# Side-chain replacements in a nanobody against a PqqD family protein

The target is a small PqqD family protein from an unclassified Paenibacillus. The site is a mainly helical surface where hydrophobic side chains lie among acidic ones.

Target sequence: MKNKINKHLIVYEEDEEIILLNLVDNKFFALDFISSIFWKQINLEKENKEIVDYISKQFEVTKEQVQKDLEIFLRDLKKSGVIITE

Starting nanobody: QVQLVESGGGLVQAGGSLRLSCAASRRPYRPITFAWFRQAPGKEREFVAKIRWLYKTKTYGDSVKGRFTISRDNAEYLVYLQMDSLKPEDTAVYYCAASNRYSSGIEEEDYDYWGQGTQVTVSS

Predicted starting complex, target first:
Amino acid sequence: MKNKINKHLIVYEEDEEIILLNLVDNKFFALDFISSIFWKQINLEKENKEIVDYISKQFEVTKEQVQKDLEIFLRDLKKSGVIITE
Amino acid sequence: QVQLVESGGGLVQAGGSLRLSCAASRRPYRPITFAWFRQAPGKEREFVAKIRWLYKTKTYGDSVKGRFTISRDNAEYLVYLQMDSLKPEDTAVYYCAASNRYSSGIEEEDYDYWGQGTQVTVSS
Repeated sequence: MKNKINKHLIVYEEDEEIILLNLVDNKFFALDFISSIFWKQINLEKENKEIVDYISKQFEVTKEQVQKDLEIFLRDLKKSGVIITE
Repeated sequence: QVQLVESGGGLVQAGGSLRLSCAASRRPYRPITFAWFRQAPGKEREFVAKIRWLYKTKTYGDSVKGRFTISRDNAEYLVYLQMDSLKPEDTAVYYCAASNRYSSGIEEEDYDYWGQGTQVTVSS
């Protein structure tokens, strides 16, 4: 499953943290270190399975735990209008 | 519902150390992020530290960076705040907080669950 990024975002990155401004509603979504890694994978247009595999390997956590985490992350991005899932 | 209970507060001399604990639900449900905030008399709540439970990545407030360490114990489902080189300015009620939102950062509004607090008093 691929995620579609809202084209009306301003992305500000400083010191491995990212702030997203959604121009549709003028809301901010703050990304700390781990969230920024998830975001960068999404920006590379990776499918969810690819993201899970990458993160599971990098942080030595189970794929099952990462999948649940990614679902919550994506749900939050969708609620904020940052991504659109088909 | 997540239940949070802080412990380990007390009176300590300046330059000393204290460790706070936060006991959270041991049920299958886990928050994504745990944090410590503090509130000195007459002041707003101030962010102290946060930890992502699964990945153990950490963020600290500028005033405590280098002196405080947040950590967790997965087996006991506890979150700790190790406070070293304590100063009178660290005197406050310390609160444990938790969130199931990935946008949880350094603001009070980012956290859904709060403990009742534990008093830390640092004497000069």

Numbering runs sequentially along each chain, not by an antibody scheme. All structures and outcomes here are computed from modelled interfaces rather than measured.

The binder starts as the current lead, touching the site mainly through CDR2 (Lys50, Arg52, Leu54, Tyr55, Thr57) and CDR3 (Tyr102, Ser103). Each mutant is built from the current lead and compared with it.

## p.Arg52Tyr/p.Thr57Val

The predicted outcome of p.Arg52Tyr/p.Thr57Val is a large loss of binding. In the current lead, Arg52 forms a salt bridge with target Asp32, touches Ile34 and hydrogen-bonds to Ser35, while Thr57 rests on target Phe33. The mutant has no reliable pose. Tyrosine cannot supply arginine's charge, a plausible cause, though the replacements are not separated.

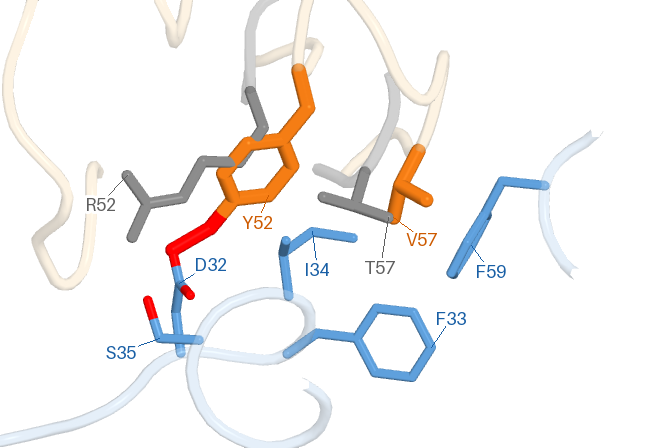
p.Arg52Tyr/p.Thr57Val near target Asp32, Phe33 and Ser35, with old side chains gray, new ones orange and target residues blue. Each close-up shows one of several predicted models, with close polar atoms joined by dashes; only those that persist from model to model count as bonds in the text.

## p.Lys50Asn/p.Arg52Tyr

Consider p.Lys50Asn/p.Arg52Tyr, which is predicted to worsen binding greatly. Binder Lys50 and Arg52 both pair with target Asp32. Neutral replacements would leave that carboxylate without either positive partner, which may be why no convincing complex emerges.

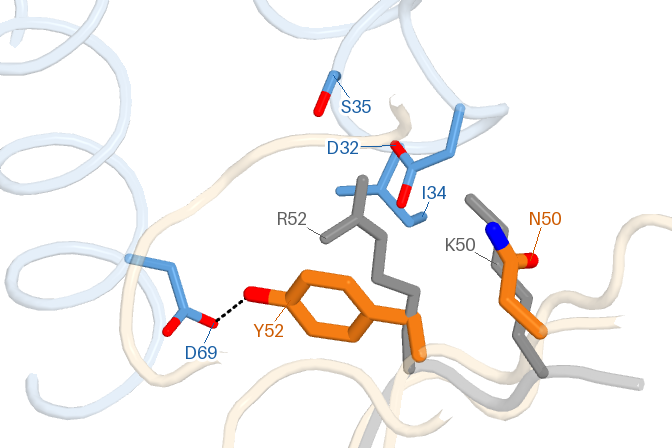
p.Lys50Asn/p.Arg52Tyr near target Asp32, Ile34 and Ser35.

## p.Tyr55Val/p.Tyr102Leu

If p.Tyr55Val/p.Tyr102Leu is introduced, binding is expected to weaken sharply. Binder Tyr55 lies against target Ile34, Phe38, Ile55 and Phe59, Tyr102 meets target Phe73, and both hydrogen-bond to target Asp69. The mutant cannot be placed confidently. Smaller aliphatic side chains probably cover less of this surface, and they lack the hydroxyls.

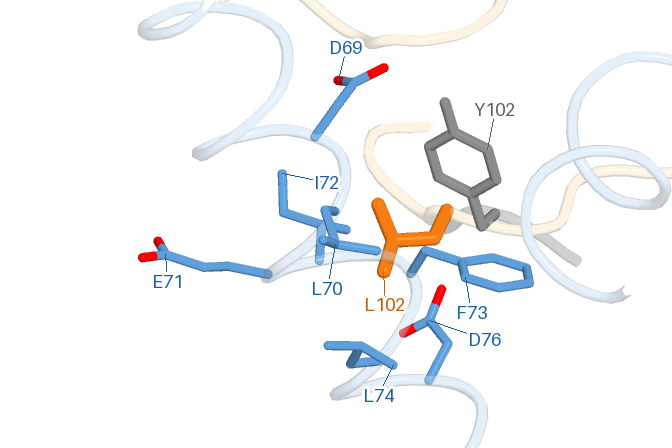
p.Tyr102Leu, laid onto the earlier design's pose, near target Asp69, Ile72 and Phe73.

## p.Thr57Ile/p.Tyr102Lys/p.Ser103Ile

If the binder takes on p.Thr57Ile/p.Tyr102Lys/p.Ser103Ile, its predicted engagement is severely impaired. The contacts at stake are Thr57 with target Phe33, Tyr102 with target Asp69 and Phe73, and Ser103 with target Phe29. No dependable pose remains. Lysine might suit the nearby aspartates, but seems a poor substitute for a ring against phenylalanine.

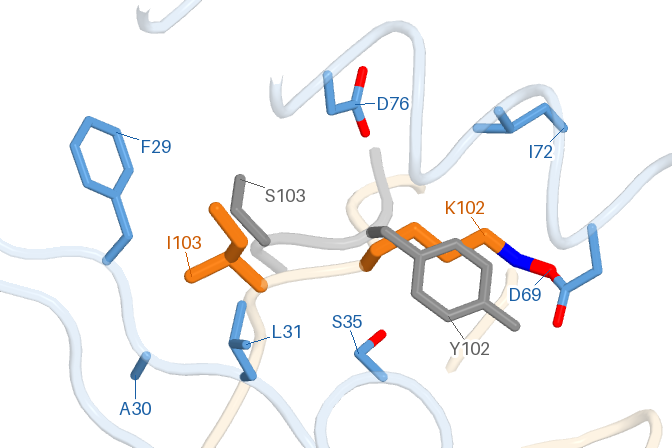
p.Tyr102Lys/p.Ser103Ile near target Phe29, Asp69 and Asp76.

## p.Lys50His/p.Leu54Trp/p.Thr57Arg

Carrying p.Lys50His/p.Leu54Trp/p.Thr57Arg, the nanobody is predicted to bind much more weakly than the current lead. Mostly neutral histidine would weaken the pairing with target Asp32. Tryptophan adds bulk where Leu54 meets target Val61, Gln65 and Asp69, and arginine brings charge beside target Phe33. Any of these could account for the uncertain pose.

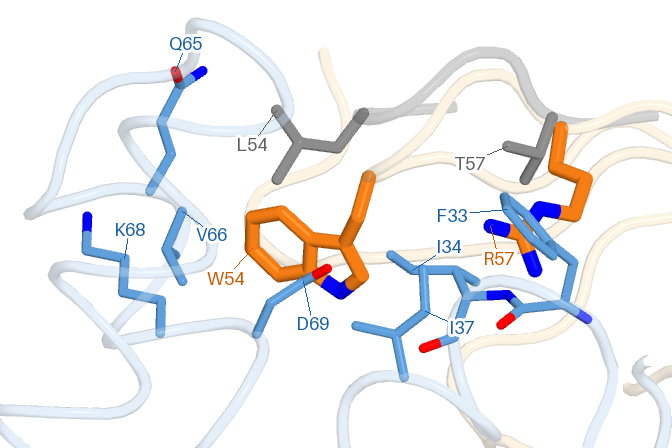
p.Leu54Trp/p.Thr57Arg, laid onto the earlier design's pose, near target Phe33, Gln65 and Asp69.

## p.Lys50Arg/p.Arg52Gly/p.Tyr55Phe

The computed outcome of p.Lys50Arg/p.Arg52Gly/p.Tyr55Phe is a steep loss of binding, without a credible pose. Binder position 50 stays positive, but glycine removes the side chain that holds target Asp32 and Ser35, and phenylalanine drops the hydroxyl directed at target Asp69. Keeping a charge and a ring appears insufficient.

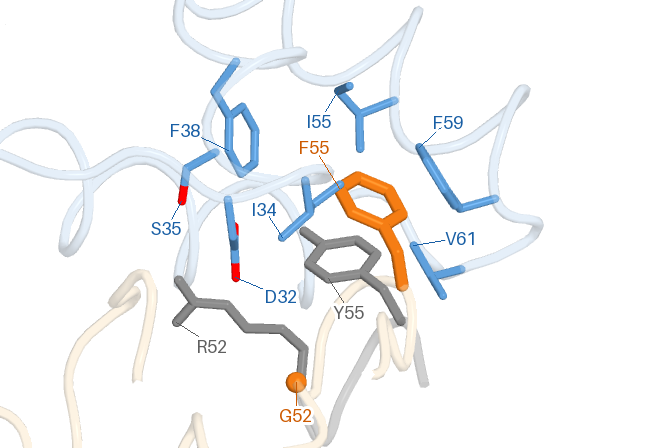
p.Arg52Gly/p.Tyr55Phe, laid onto the earlier design's pose, near target Asp32, Ser35 and Phe38.

## p.Tyr102Phe/p.Ser103Ile

Consider p.Tyr102Phe/p.Ser103Ile, which is predicted to improve binding. Binder Phe102 gives up tyrosine's hydrogen bond to target Asp69, yet still touches Asp69 and Phe73, adds Ile34, Ser35, Phe38 and Ile72, and keeps a backbone hydrogen bond to Asp76. Where Ser103 met target Phe29, Ile103 reaches Leu31, Phe73, Asp76 and Leu77, with its own backbone bond to Asp76.

Broader hydrophobic burial seems to outweigh the missing hydroxyl, although neither replacement earns the credit alone. Binder Leu54 loses contact with target Asp69, and Tyr55 with target Ile55. This mutant becomes the current lead.

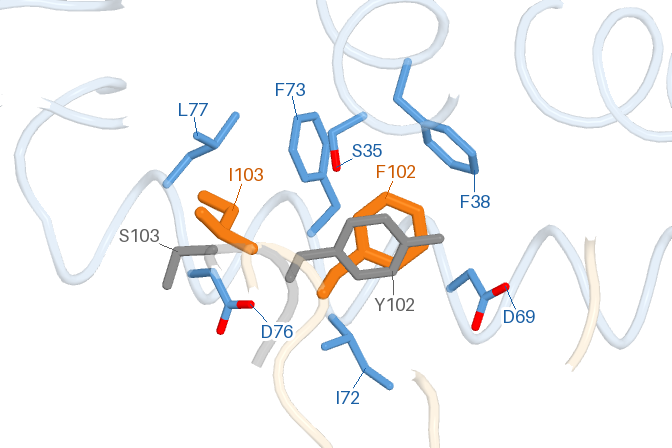
p.Tyr102Phe/p.Ser103Ile near target Phe38, Phe73, Asp76 and Leu77.

## p.Thr57Ile/p.Phe102Leu/p.Ile103Leu

If p.Thr57Ile/p.Phe102Leu/p.Ile103Leu is introduced, predicted binding falls markedly and the pose becomes unreliable. Isoleucine enlarges the binder side chain at target Phe33, while leucines replace the ring and branched chain flanking target Phe73. All are hydrophobic, suggesting that shape matters as well.

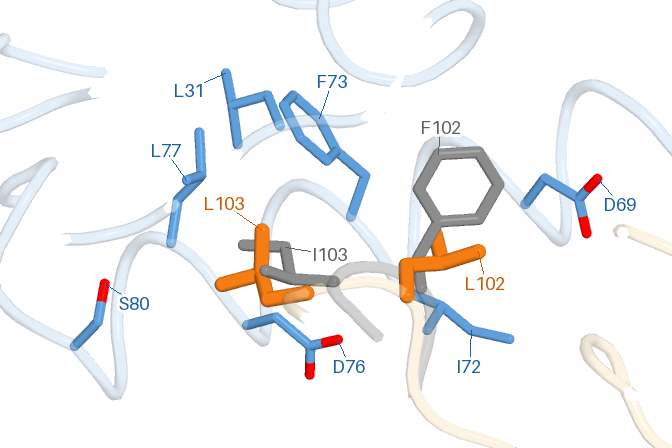
p.Phe102Leu/p.Ile103Leu near target Leu31, Phe73 and Leu77.

## p.Arg101Asn/p.Phe102Val/p.Ser104Phe

With p.Arg101Asn/p.Phe102Val/p.Ser104Phe, the binder's modelled engagement is badly impaired, leaving no trustworthy pose. Arg101 only grazes target Ile72 and Asp76, and Ser104 has no persistent contact. Shrinking the well-packed Phe102 is therefore the likeliest cause, though a ring at binder position 104 could also crowd the interface.

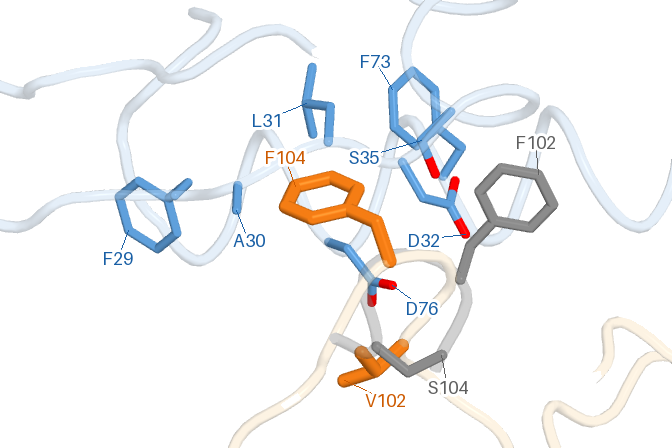
p.Phe102Val/p.Ser104Phe, laid onto the earlier design's pose, near target Leu31, Asp32 and Phe73.

## p.Arg52Lys/p.Tyr55Ser/p.Thr57Asn

Carrying p.Arg52Lys/p.Tyr55Ser/p.Thr57Asn, the nanobody is expected to be a far weaker binder than the current lead. Lysine keeps the charge facing target Asp32 but lacks arginine's hydrogen-bonding geometry. Serine cannot span target Ile34, Phe38, Phe59 and Val61 as Tyr55 does, and asparagine is more polar beside target Phe33. These costs may combine to leave the pose unresolved.

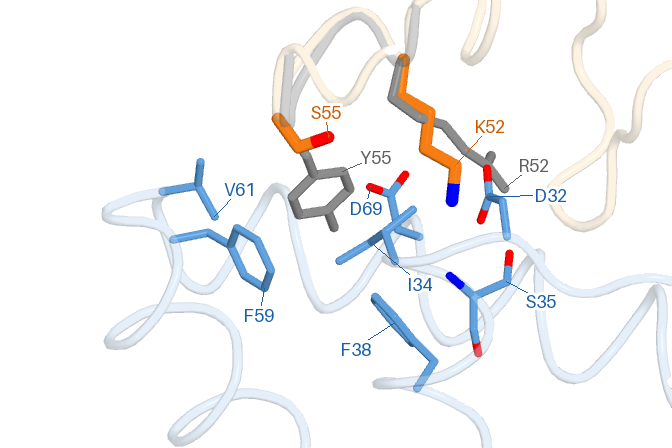
p.Arg52Lys/p.Tyr55Ser, laid onto the earlier design's pose, near target Asp32, Phe59 and Asp69.

## p.Leu54Phe/p.Phe102Leu

The predicted outcome of p.Leu54Phe/p.Phe102Leu is a major loss of binding, with no settled pose. The binder gains a ring beside target Val61 and Gln65 but loses the one against target Phe38 and Phe73. Every mutant so far with Leu102 fares poorly, although always alongside other replacements.

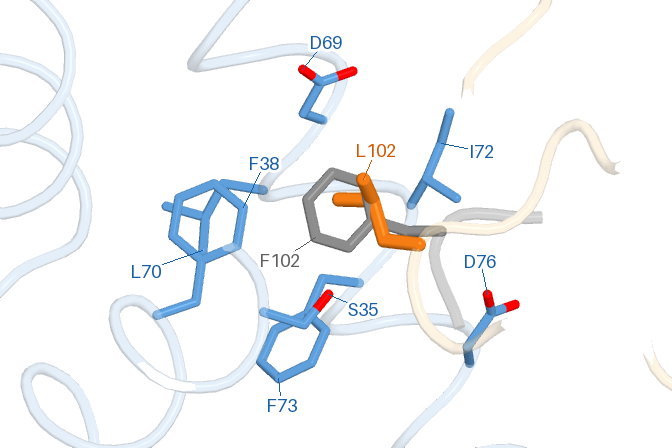
p.Phe102Leu near target Phe38, Ile72 and Phe73.

## p.Thr57Ala/p.Asn100Asp

Consider p.Thr57Ala/p.Asn100Asp, which improves predicted binding. Binder Ala57 touches target Ile34 instead of Phe33, and Asp100, like the asparagine before it, merely brushes target Ile72. Binder Phe102 gains a backbone hydrogen bond to target Ser35. The loops may settle more closely, but the contacts do not reveal which replacement helps. Both pass into the current lead.

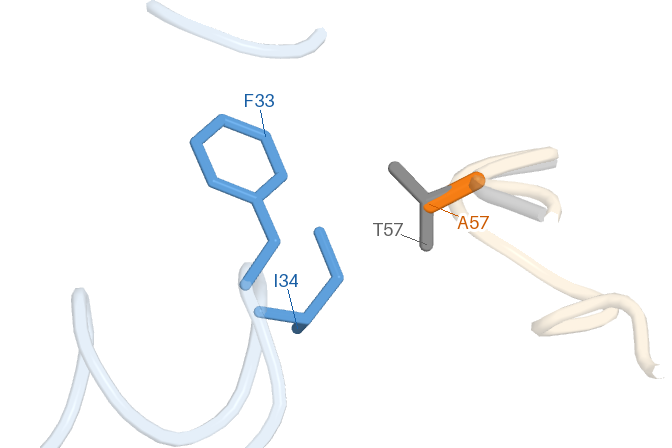
p.Thr57Ala near target Phe33 and Ile34.

## p.Ile32Val/p.Ile103Val

If p.Ile32Val/p.Ile103Val is introduced, binding is predicted to weaken. In the binder's CDR1, Val32 retains isoleucine's contact with target Ile72. Val103 keeps target Leu31, Phe73 and Asp76 but no longer reaches Leu77, and loses the backbone bond to Asp76. That shorter reach plausibly explains the decline, despite closer packing of binder Arg101 on target Asp76. The current lead stays.

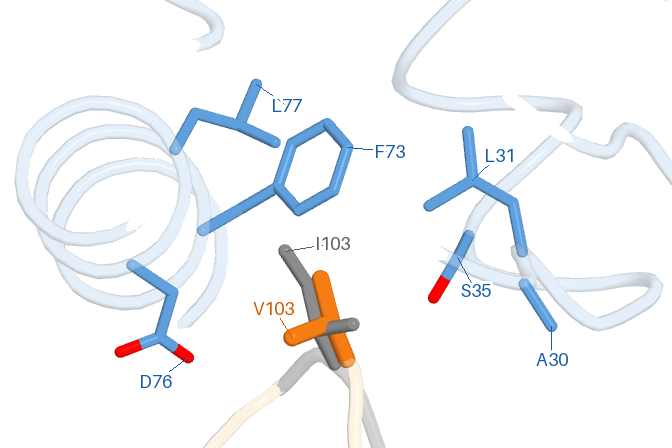
p.Ile103Val near target Leu31, Asp76 and Leu77.

## p.Trp53Arg/p.Ala57Val/p.Ser104Ala

If the binder takes on p.Trp53Arg/p.Ala57Val/p.Ser104Ala, its predicted engagement is enhanced. Val57 keeps alanine's contact with target Ile34 and adds Asp32. Arg53 skims target Gln65, where tryptophan had no steady partner, and Ala104 loses serine's faint touch on target Asp32. Binder Tyr55 trades target Phe38 for Val61.

Valine's extra packing may contribute, but is not isolated. Its presence here suggests that Tyr52 was the main problem in the first mutant. All three replacements join the current lead.

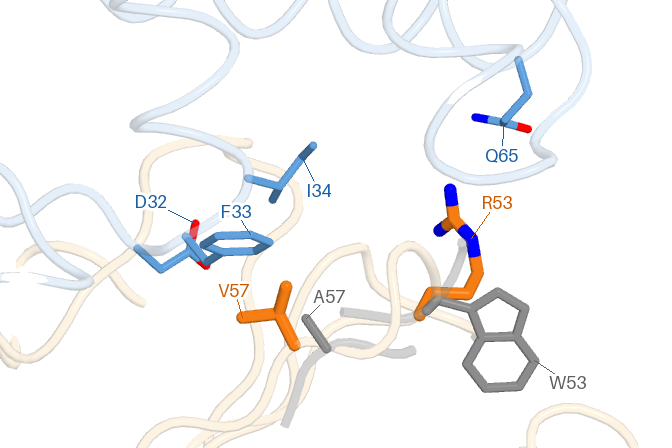
p.Trp53Arg/p.Ala57Val near target Asp32, Ile34 and Gln65.

## p.Tyr29His/p.Phe102Tyr/p.Ile103Ser

Carrying p.Tyr29His/p.Phe102Tyr/p.Ile103Ser, the nanobody is modelled as a much weaker binder than the current lead. Binder Tyr29 has no lasting target contact, while the reversions presumably undo the packing around target Phe38, Phe73 and Leu77. The starting design holds a pose with Tyr102 and Ser103, so contacts do not fully explain why this mutant lacks one.

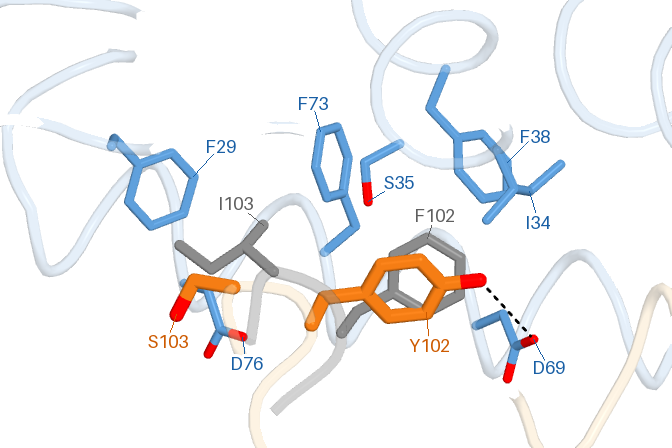
p.Phe102Tyr/p.Ile103Ser near target Phe38, Asp69 and Phe73.

## p.Phe102Ile/p.Ile103Thr

The expected outcome of p.Phe102Ile/p.Ile103Thr is a large loss of binding, with no secure pose. Isoleucine removes the binder's ring from target Phe38 and Phe73, and threonine puts a shorter, polar side chain by target Leu31 and Leu77. Both probably leave this hydrophobic patch less well covered.

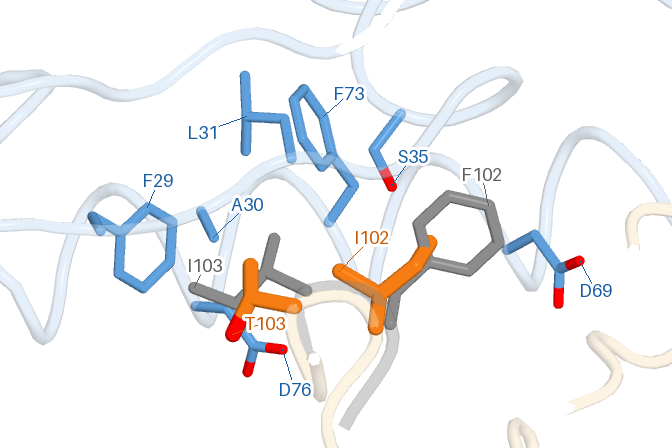
p.Phe102Ile/p.Ile103Thr near target Leu31, Phe73 and Asp76.

## The resulting design and what the target wants

The best design carries p.Trp53Arg/p.Thr57Val/p.Asn100Asp/p.Tyr102Phe/p.Ser103Ile/p.Ser104Ala. It has a confidently modelled interface and is predicted to bind far better than the start.

Final sequence: QVQLVESGGGLVQAGGSLRLSCAASRRPYRPITFAWFRQAPGKEREFVAKIRRLYKVKTYGDSVKGRFTISRDNAEYLVYLQMDSLKPEDTAVYYCAASDRFIAGIEEEDYDYWGQGTQVTVSS

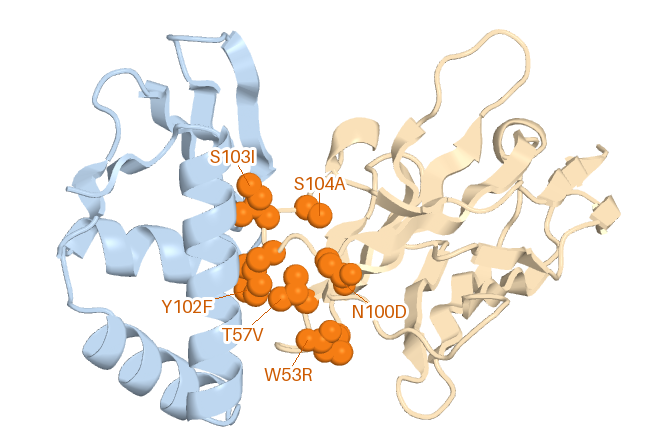
The whole final complex, with the target pale blue, the binder pale orange and side chains that differ from the start as orange spheres.

In CDR3, the predictions favor phenylalanine at binder position 102, against target Ile34, Phe38, Ile72 and Phe73, and isoleucine at 103, reaching target Leu31 and Leu77. Both backbones hydrogen-bond to target Asp76.

In CDR2, they favor keeping Lys50 and Arg52 paired with target Asp32, and Tyr55 spanning target Ile34, Phe59 and Val61 while hydrogen-bonding to Asp69. A small nonpolar residue suits binder position 57. At the edges, binder Leu54 meets target Gln65, and binder Ile32 meets target Ile72.

The predictions argue against removing the positive charges facing target Asp32, replacing the binder's rings at 55 or 102 with smaller side chains, or shortening its Ile103. Because every mutant combines replacements, these preferences remain inferences.